# Tuning a minibinder against a DUF6378 protein

The target was a DUF6378 domain-containing protein from Pseudoramibacter alactolyticus, possibly just one domain of it. The site combined the face of a helix, carrying both hydrophobic and basic side chains, with neighbouring loops.

Target sequence: MKIYISQALSGKTAQEYLKERKEIIRQIRIKYGDATRIVGSYEKDKWETTDKAVFAPGWQDDPDCLKDYMKCERNNIEIVYEAPKAATAKEATEREKLLDETKMIVCGERDQQYGKPEDNFEKISKLWSYYLTYPISKGDVAMMMILLKVAREGEKHKHDNLVDIAGYAACAAECENYEDEEK

Starting minibinder, 67 residues: MRELLDFIFDLHERRGLSREELLALVREVRDDFPDFTDEQAARIVEFLSSGDPTEEEFEEFLERLFS

Here is the predicted structure of the unmutated complex.
Amino acid sequence: MKIYISQALSGKTAQEYLKERKEIIRQIRIKYGDATRIVGSYEKDKWETTDKAVFAPGWQDDPDCLKDYMKCERNNIEIVYEAPKAATAKEATEREKLLDETKMIVCGERDQQYGKPEDNFEKISKLWSYYLTYPISKGDVAMMMILLKVAREGEKHKHDNLVDIAGYAACAAECENYEDEEK
Amino acid sequence: MRELLDFIFDLHERRGLSREELLALVREVRDDFPDFTDEQAARIVEFLSSGDPTEEEFEEFLERLFS
Repeated sequence: MKIYISQALSGKTAQEYLKERKEIIRQIRIKYGDATRIVGSYEKDKWETTDKAVFAPGWQDDPDCLKDYMKCERNNIEIVYEAPKAATAKEATEREKLLDETKMIVCGERDQQYGKPEDNFEKISKLWSYYLTYPISKGDVAMMMILLKVAREGEKHKHDNLVDIAGYAACAAECENYEDEEK
Repeated sequence: MRELLDFIFDLHERRGLSREELLALVREVRDDFPDFTDEQAARIVEFLSSGDPTEEEFEEFLERLFS
């Protein structure tokens, strides 16, 4: 099976387009099999030999993608649309930027280099339990660190407080005491 | 591999990528394939940067490079 990919190139970096291309190829091979051939943009006879064309999100606003669309219709090529990805349809929202930054911090090189934050919570939870004479879990430590950041945010807004709140919530999810009781 | 290198060729034809941009993209493809060397990556960048190769010339170059 031969599949042509039409991607809108305007408004993206070269690396963003390559990353999008890798993902589209991965999805094509899951859906249609690993032997699926991707048709090159300059391949001779592409409009005569292509079985399907996949159009990436944003294609409607790209003149080259519109030309590809007209060629597909003229040559009776089946058109399949890639589901829109939030980042490709719009500029990244502030919520997306925050979550991406948080992911880099909690899942990135720091976690490998300095150990996982929840491992330090084990030590903290033992110290706090002793001081309070009351059992404090690792998950409780994460929640109390979130409350510290809320208090700091109340004094003065700082972007890092929001990143830290999201990060401690992610660390709490790794603690066994915070599994859903209903689920 | 070839489909991603073909994509880089198409992107270069549309935008006129710098040597640095080409090298970054080709190295990103190389990182996914253990038999793809940095020397081969440098040769691809030089081939694309030093002229206006046709797609057919590029495919022939890749055949020789990875033979």

All structures and effects on binding were computed from predicted models, and none was measured.

## Trial 1: E3L and L4D

In the binder's first helix, E3 formed a salt bridge with target R29 and touched I38, while L4 rested against target K22. With both changed, the modelled interface deteriorated sharply. No reliable pose emerged. Losing the charge pair or putting an acid at a hydrophobic contact could each be responsible.

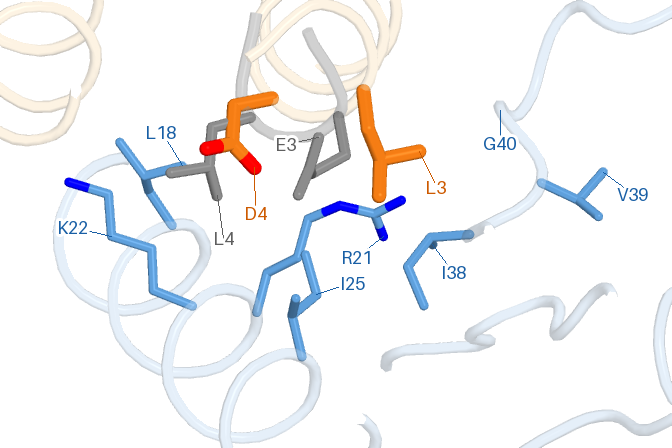
E3L and L4D near target K22, I25 and I38, with old side chains gray, new ones orange and target residues blue. Only one of the repeated predictions is pictured each time, with dashes for its possible hydrogen bonds; a bond that most other predictions lack is treated as absent in the text.

## Trial 2: F7V

Binder F7, in helix 1, lay against target Q7, Y17, L18 and R21. Valine left the modelled interface about as good as before, and the starting design remained the current lead. The binder adopted a different pose, with V7 touching target Y42, so this said little about valine in the original position.

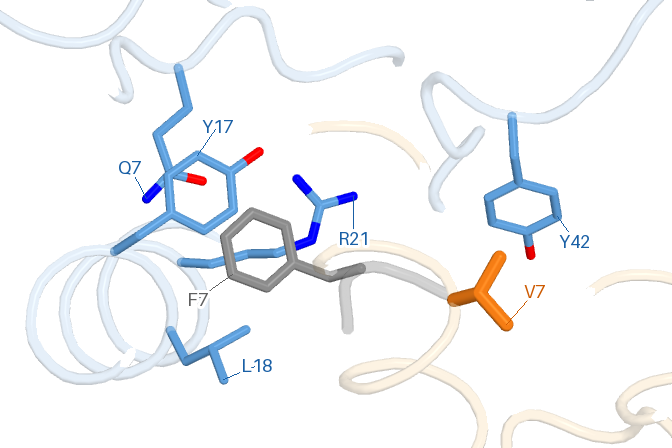
F7V with target Q7, Y17, L18, R21 and Y42.

## Trial 3: D32V

Binder D32, in helix 2, made a salt bridge with target K22. The change brought a large deterioration in the modelled interface, leaving no dependable pose. Valine cannot pair with lysine, which probably mattered.

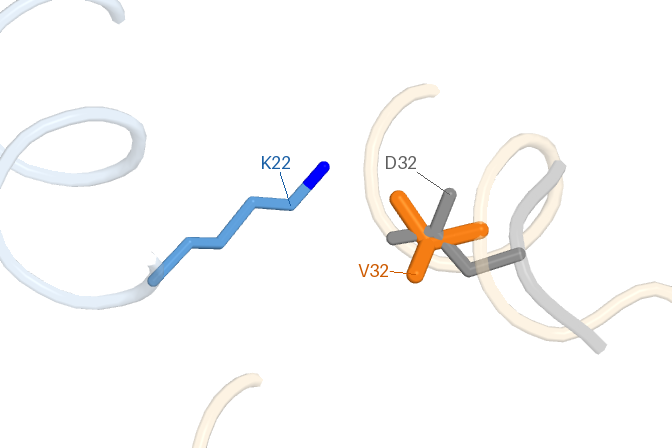
D32V beside target K22, overlaid on the earlier pose.

## Trial 4: D10E and E28M

Binder D10, in helix 1, hydrogen-bonded to target S41 and touched Y42. Binder E28, in helix 2, touched target L18 and paired with K22. The modelled interface improved, and this became the current lead.

E10 kept the aspartate's contacts. M28 lay against target Q15 and L18, with a backbone hydrogen bond to K22 replacing the salt bridge. Binder L4 gained target L18 and I25, and binder I8 reached L18, while binder L11 lost target A14. Fuller hydrophobic cover of L18 may have helped, but neither change was tested alone.

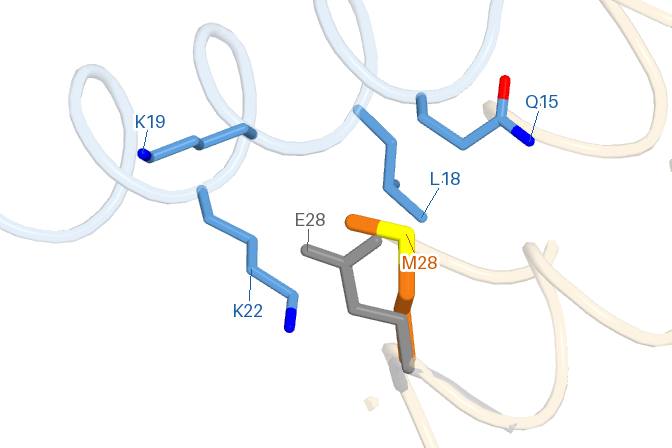
E28M with target Q15, L18, K19 and K22, the old binder overlaid on the new pose.

## Trial 5: R14Y

In the current lead, R14 of helix 1 touched target L9 and formed a salt bridge with target D64. The modelled interface deteriorated severely, and the binder could not be placed with confidence. A rigid, neutral ring was probably a poor substitute for a long, positive side chain.

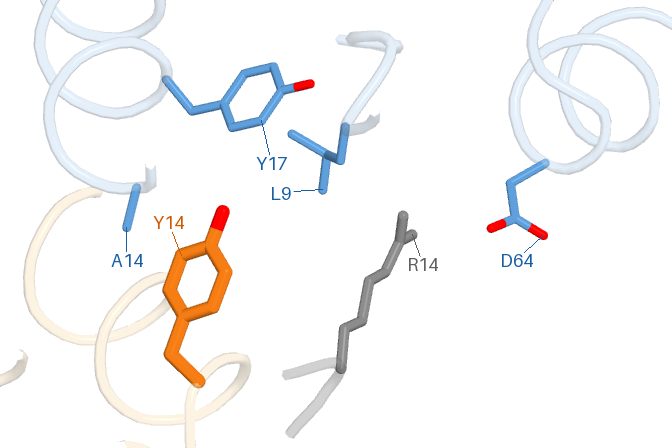
R14Y near target L9 and D64, overlaid on the earlier pose.

## Trial 6: V29D

Binder V29, in helix 2, sat against target L18. Aspartate caused a steep deterioration of the modelled interface, with no trustworthy pose. Burying a charge beside leucine was the likely cost.

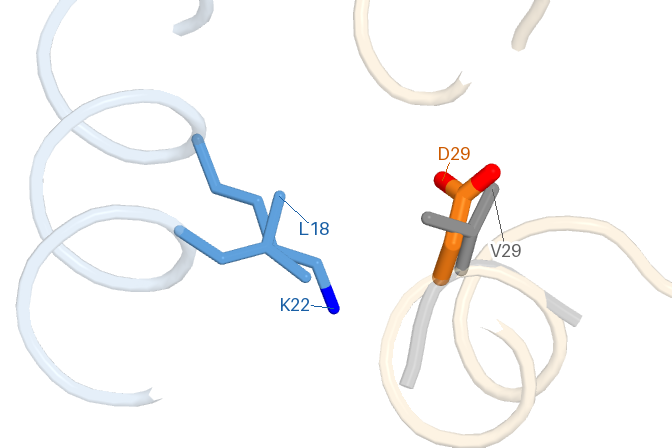
V29D near target L18 and K22, overlaid on the earlier pose.

## Trial 7: L4R

Binder L4 now contacted target L18, K22 and I25. Here the modelled interface deteriorated greatly, and no convincing pose was found. Arginine would bring positive charge to a hydrophobic patch bordered by target R21 and K22, plausibly causing repulsion.

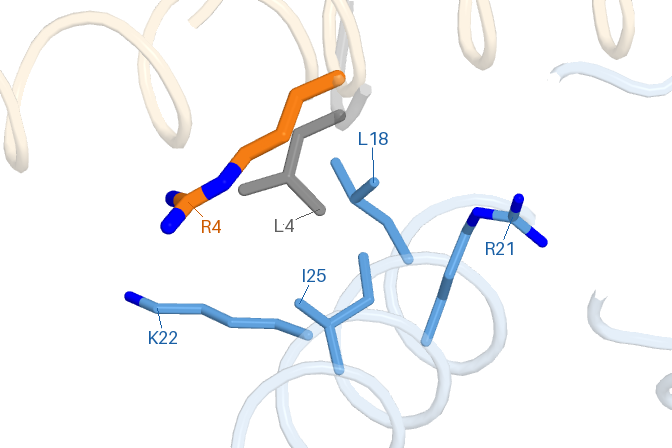
L4R with target L18, R21, K22 and I25.

## Trial 8: R14M

Methionine replaced the binder arginine that touched target L9 and paired with D64. A large deterioration of the modelled interface followed.

M14 kept L9 but lost the salt bridge. Binder E10 gained a hydrogen bond to the target S41 backbone, and binder L11 reached target Y17. However, binder F7 and L11 lost target L9, and binder E3 lost target I25. Together with R14Y, this suggested that the position needed its positive charge as well as its packing.

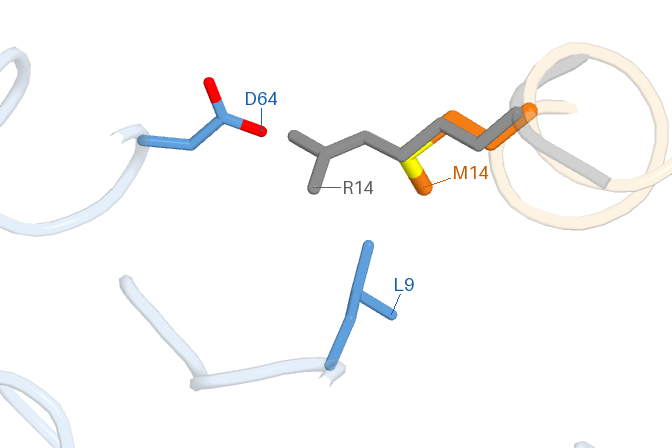
R14M with target L9 and D64.

## Trial 9: D32T

Threonine took the place of the binder aspartate paired with target K22. The modelled interface deteriorated drastically, yielding no credible pose. A hydroxyl apparently could not replace the charge, although threonine and valine are also both branched near the backbone, which suits helices poorly.

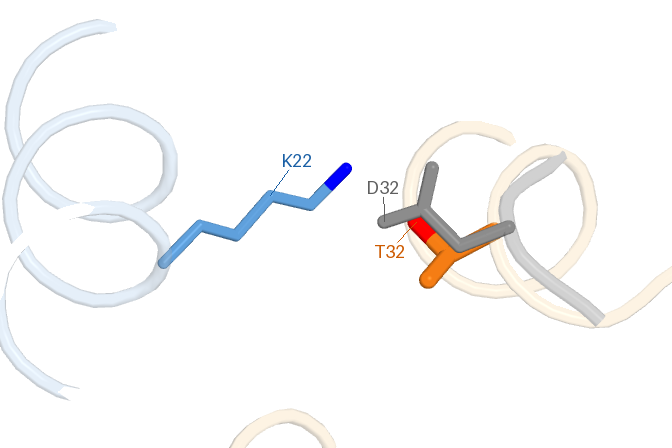
D32T beside target K22, overlaid on the earlier pose.

## Trial 10: F7V

This change was repeated on the current lead, where binder F7 touched target Q7, L9, Y17, L18 and R21. The modelled interface improved, and V7 was carried forward.

Valine retained target Y17, L18 and R21. Binder E10 gained a hydrogen bond to Y17, and binder L11 settled against target A14 and Y17, though binder V29 lost L18. Removing the ring may have let its neighbours approach Y17. The contrast with trial 2 suggested that the effect depended on the surrounding sequence.

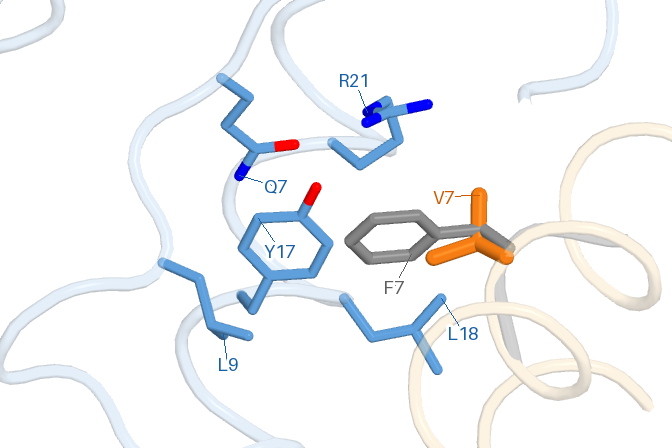
F7V with target Q7, L9, Y17, L18 and R21.

## Trial 11: E10D and M28Q

Binder E10 hydrogen-bonded to target Y17 and S41, while binder M28 lay along target Q15, L18 and K19. The pair made the modelled interface deteriorate heavily.

In a shifted pose, D10 hydrogen-bonded to target Y42 but sat near the like-charged target E43, and Q28 made no consistent contact. Shorter reach, lost hydrophobic packing or both could explain this.

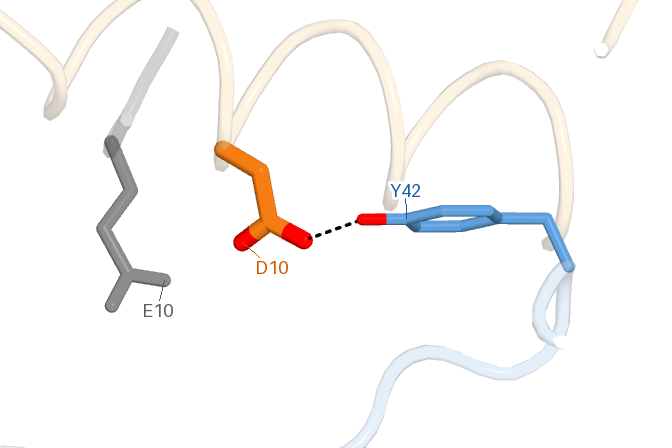
E10D beside target Y42, the old binder overlaid on the new pose.

## Trial 12: E10G

Glycine removed the binder side chain that bonded to target Y17 and S41 and leaned on Y42. The modelled interface deteriorated. G10 only grazed Y42, and binder R14 lost its salt bridge with target D64. The missing hydrogen bonds, and perhaps a more flexible helix, were likely causes.

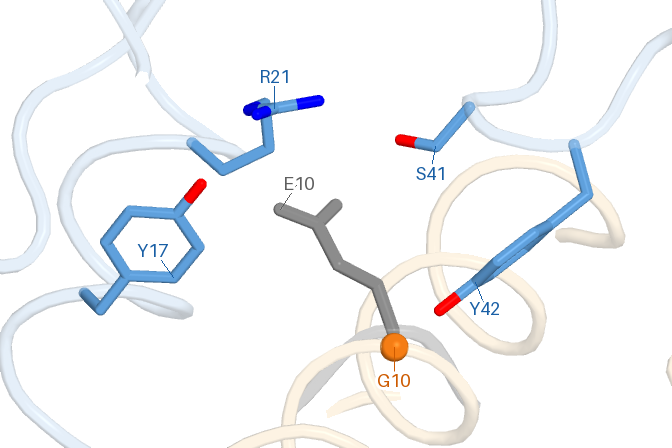
E10G with target Y17, R21, S41 and Y42.

## Trial 13: E10P and E55D

Binder E10 linked target Y17 and S41, and binder E55, in helix 4, touched target Y42. The modelled interface deteriorated by a wide margin, and the pose became uncertain. Proline would remove those hydrogen bonds and could kink helix 1, but the contribution of E55D was not isolated.

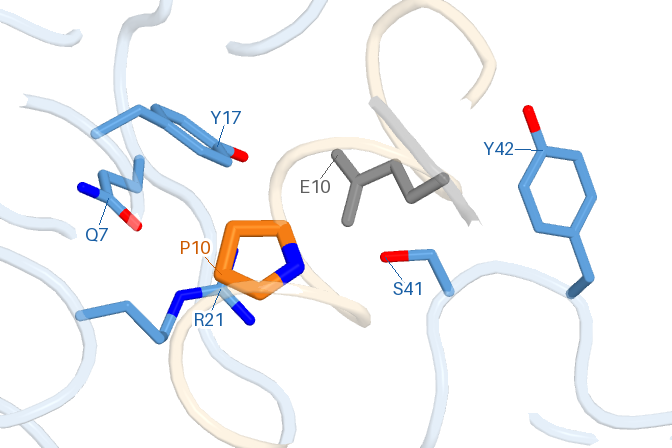
E10P near target Y17, S41 and Y42, overlaid on the earlier pose.

## Trial 14: E3M

Binder E3 touched target I25 and I38 and paired with R29. With methionine, the modelled interface deteriorated. M3 kept both isoleucine contacts but lost the salt bridge. Binder E10 also lost its bond to target Y17, and binder E13 lost target Y42. The charge therefore seemed to contribute beyond packing alone.

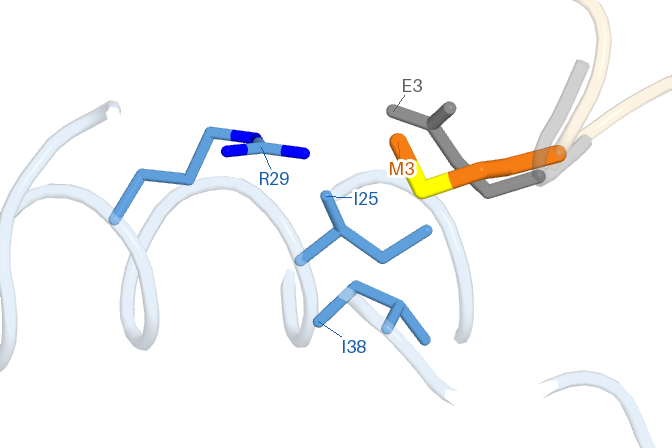
E3M with target I25, R29 and I38.

## Trial 15: E55F

Binder E55 rested against target Y42. Phenylalanine improved the modelled interface and joined the current lead. F55 packed against both target Y42 and E43. An aromatic ring probably suited the tyrosine better, and it also removed a negative charge near E43.

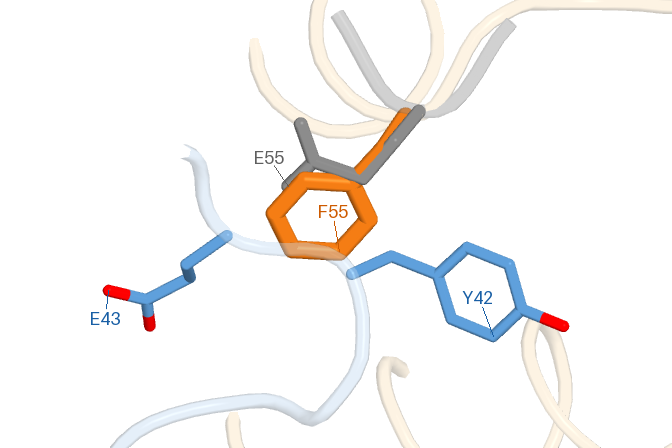
E55F with target Y42 and E43.

## Trial 16: R14P and L25Y

Binder R14 contacted target L9 and D64, while binder L25, in helix 2, nestled against target A14, Q15 and L18. The result was a major deterioration of the modelled interface, without a reliable pose. Other replacements of R14 had already been costly, so the tyrosine's effect could not be judged.

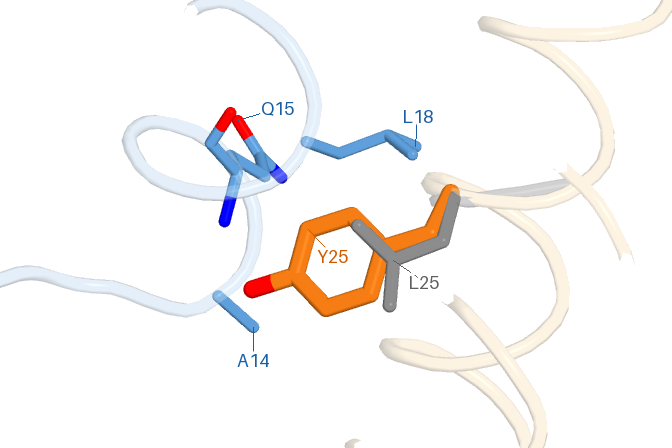
L25Y near target A14, Q15 and L18, overlaid on the earlier pose.

## Trial 17: F33Y

Binder F33 sat in a loop, with no lasting target contact. The modelled interface was essentially unchanged, and the current lead was kept. Y33 also stayed clear of the target, presumably giving its hydroxyl no partner there.

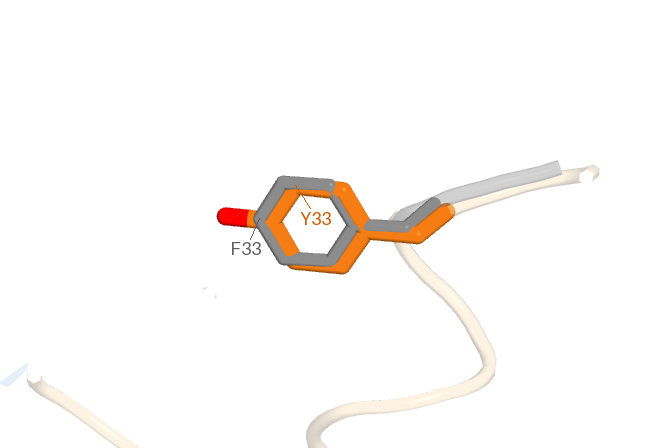
F33Y, with no target residue close enough to be drawn.

## Trial 18: E13D and L25P

Binder E13, in helix 1, touched target Y42, and binder L25 covered target A14, Q15 and L18. The modelled interface deteriorated strongly.

D13 hydrogen-bonded to Y42, but P25 only brushed the leucine's partners. Binder E10 lost its bond to target Y17, and binder F55 lost target E43. Proline may have weakened both the packing and helix 2, though the changes were not separated.

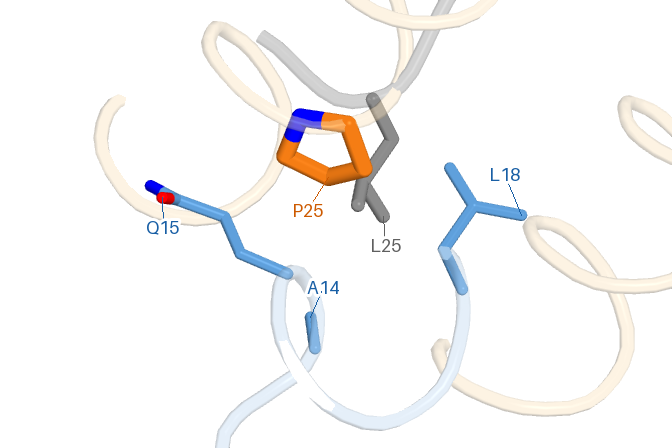
L25P with target A14, Q15 and L18.

## The final design

The best design came from trial 15 and carried F7V, D10E, E28M and E55F. Its modelled interface was confidently predicted and greatly improved over the start.

Final sequence: MRELLDVIFELHERRGLSREELLALVRMVRDDFPDFTDEQAARIVEFLSSGDPTFEEFEEFLERLFS

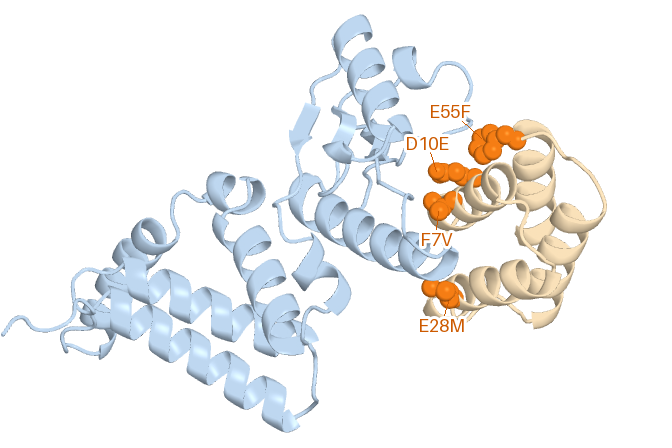
The final complex, with the target pale blue, the binder pale orange and side chains that differ from the start as orange spheres.

## What the predictions favored

The predictions favored hydrophobic cover of the target helix around A14, Y17 and L18, supplied by binder L4, V7, I8, L11, L25 and M28. Position 7 did better with a small side chain once E10 and M28 were present. At the target's Y42 loop, the models preferred an aromatic residue at binder position 55, alongside a glutamate at position 10 that reached target Y17 and S41.

Around this core they favored complementary charges: binder E3 for target R29, binder R14 for target D64, and binder D32 for target K22. The changes to avoid were neutral replacements at those positions and new charges at binder positions 4 and 29. Glycine at position 10 also fared poorly, as did every design with a proline added to a contacting helix, although each proline came with a second change.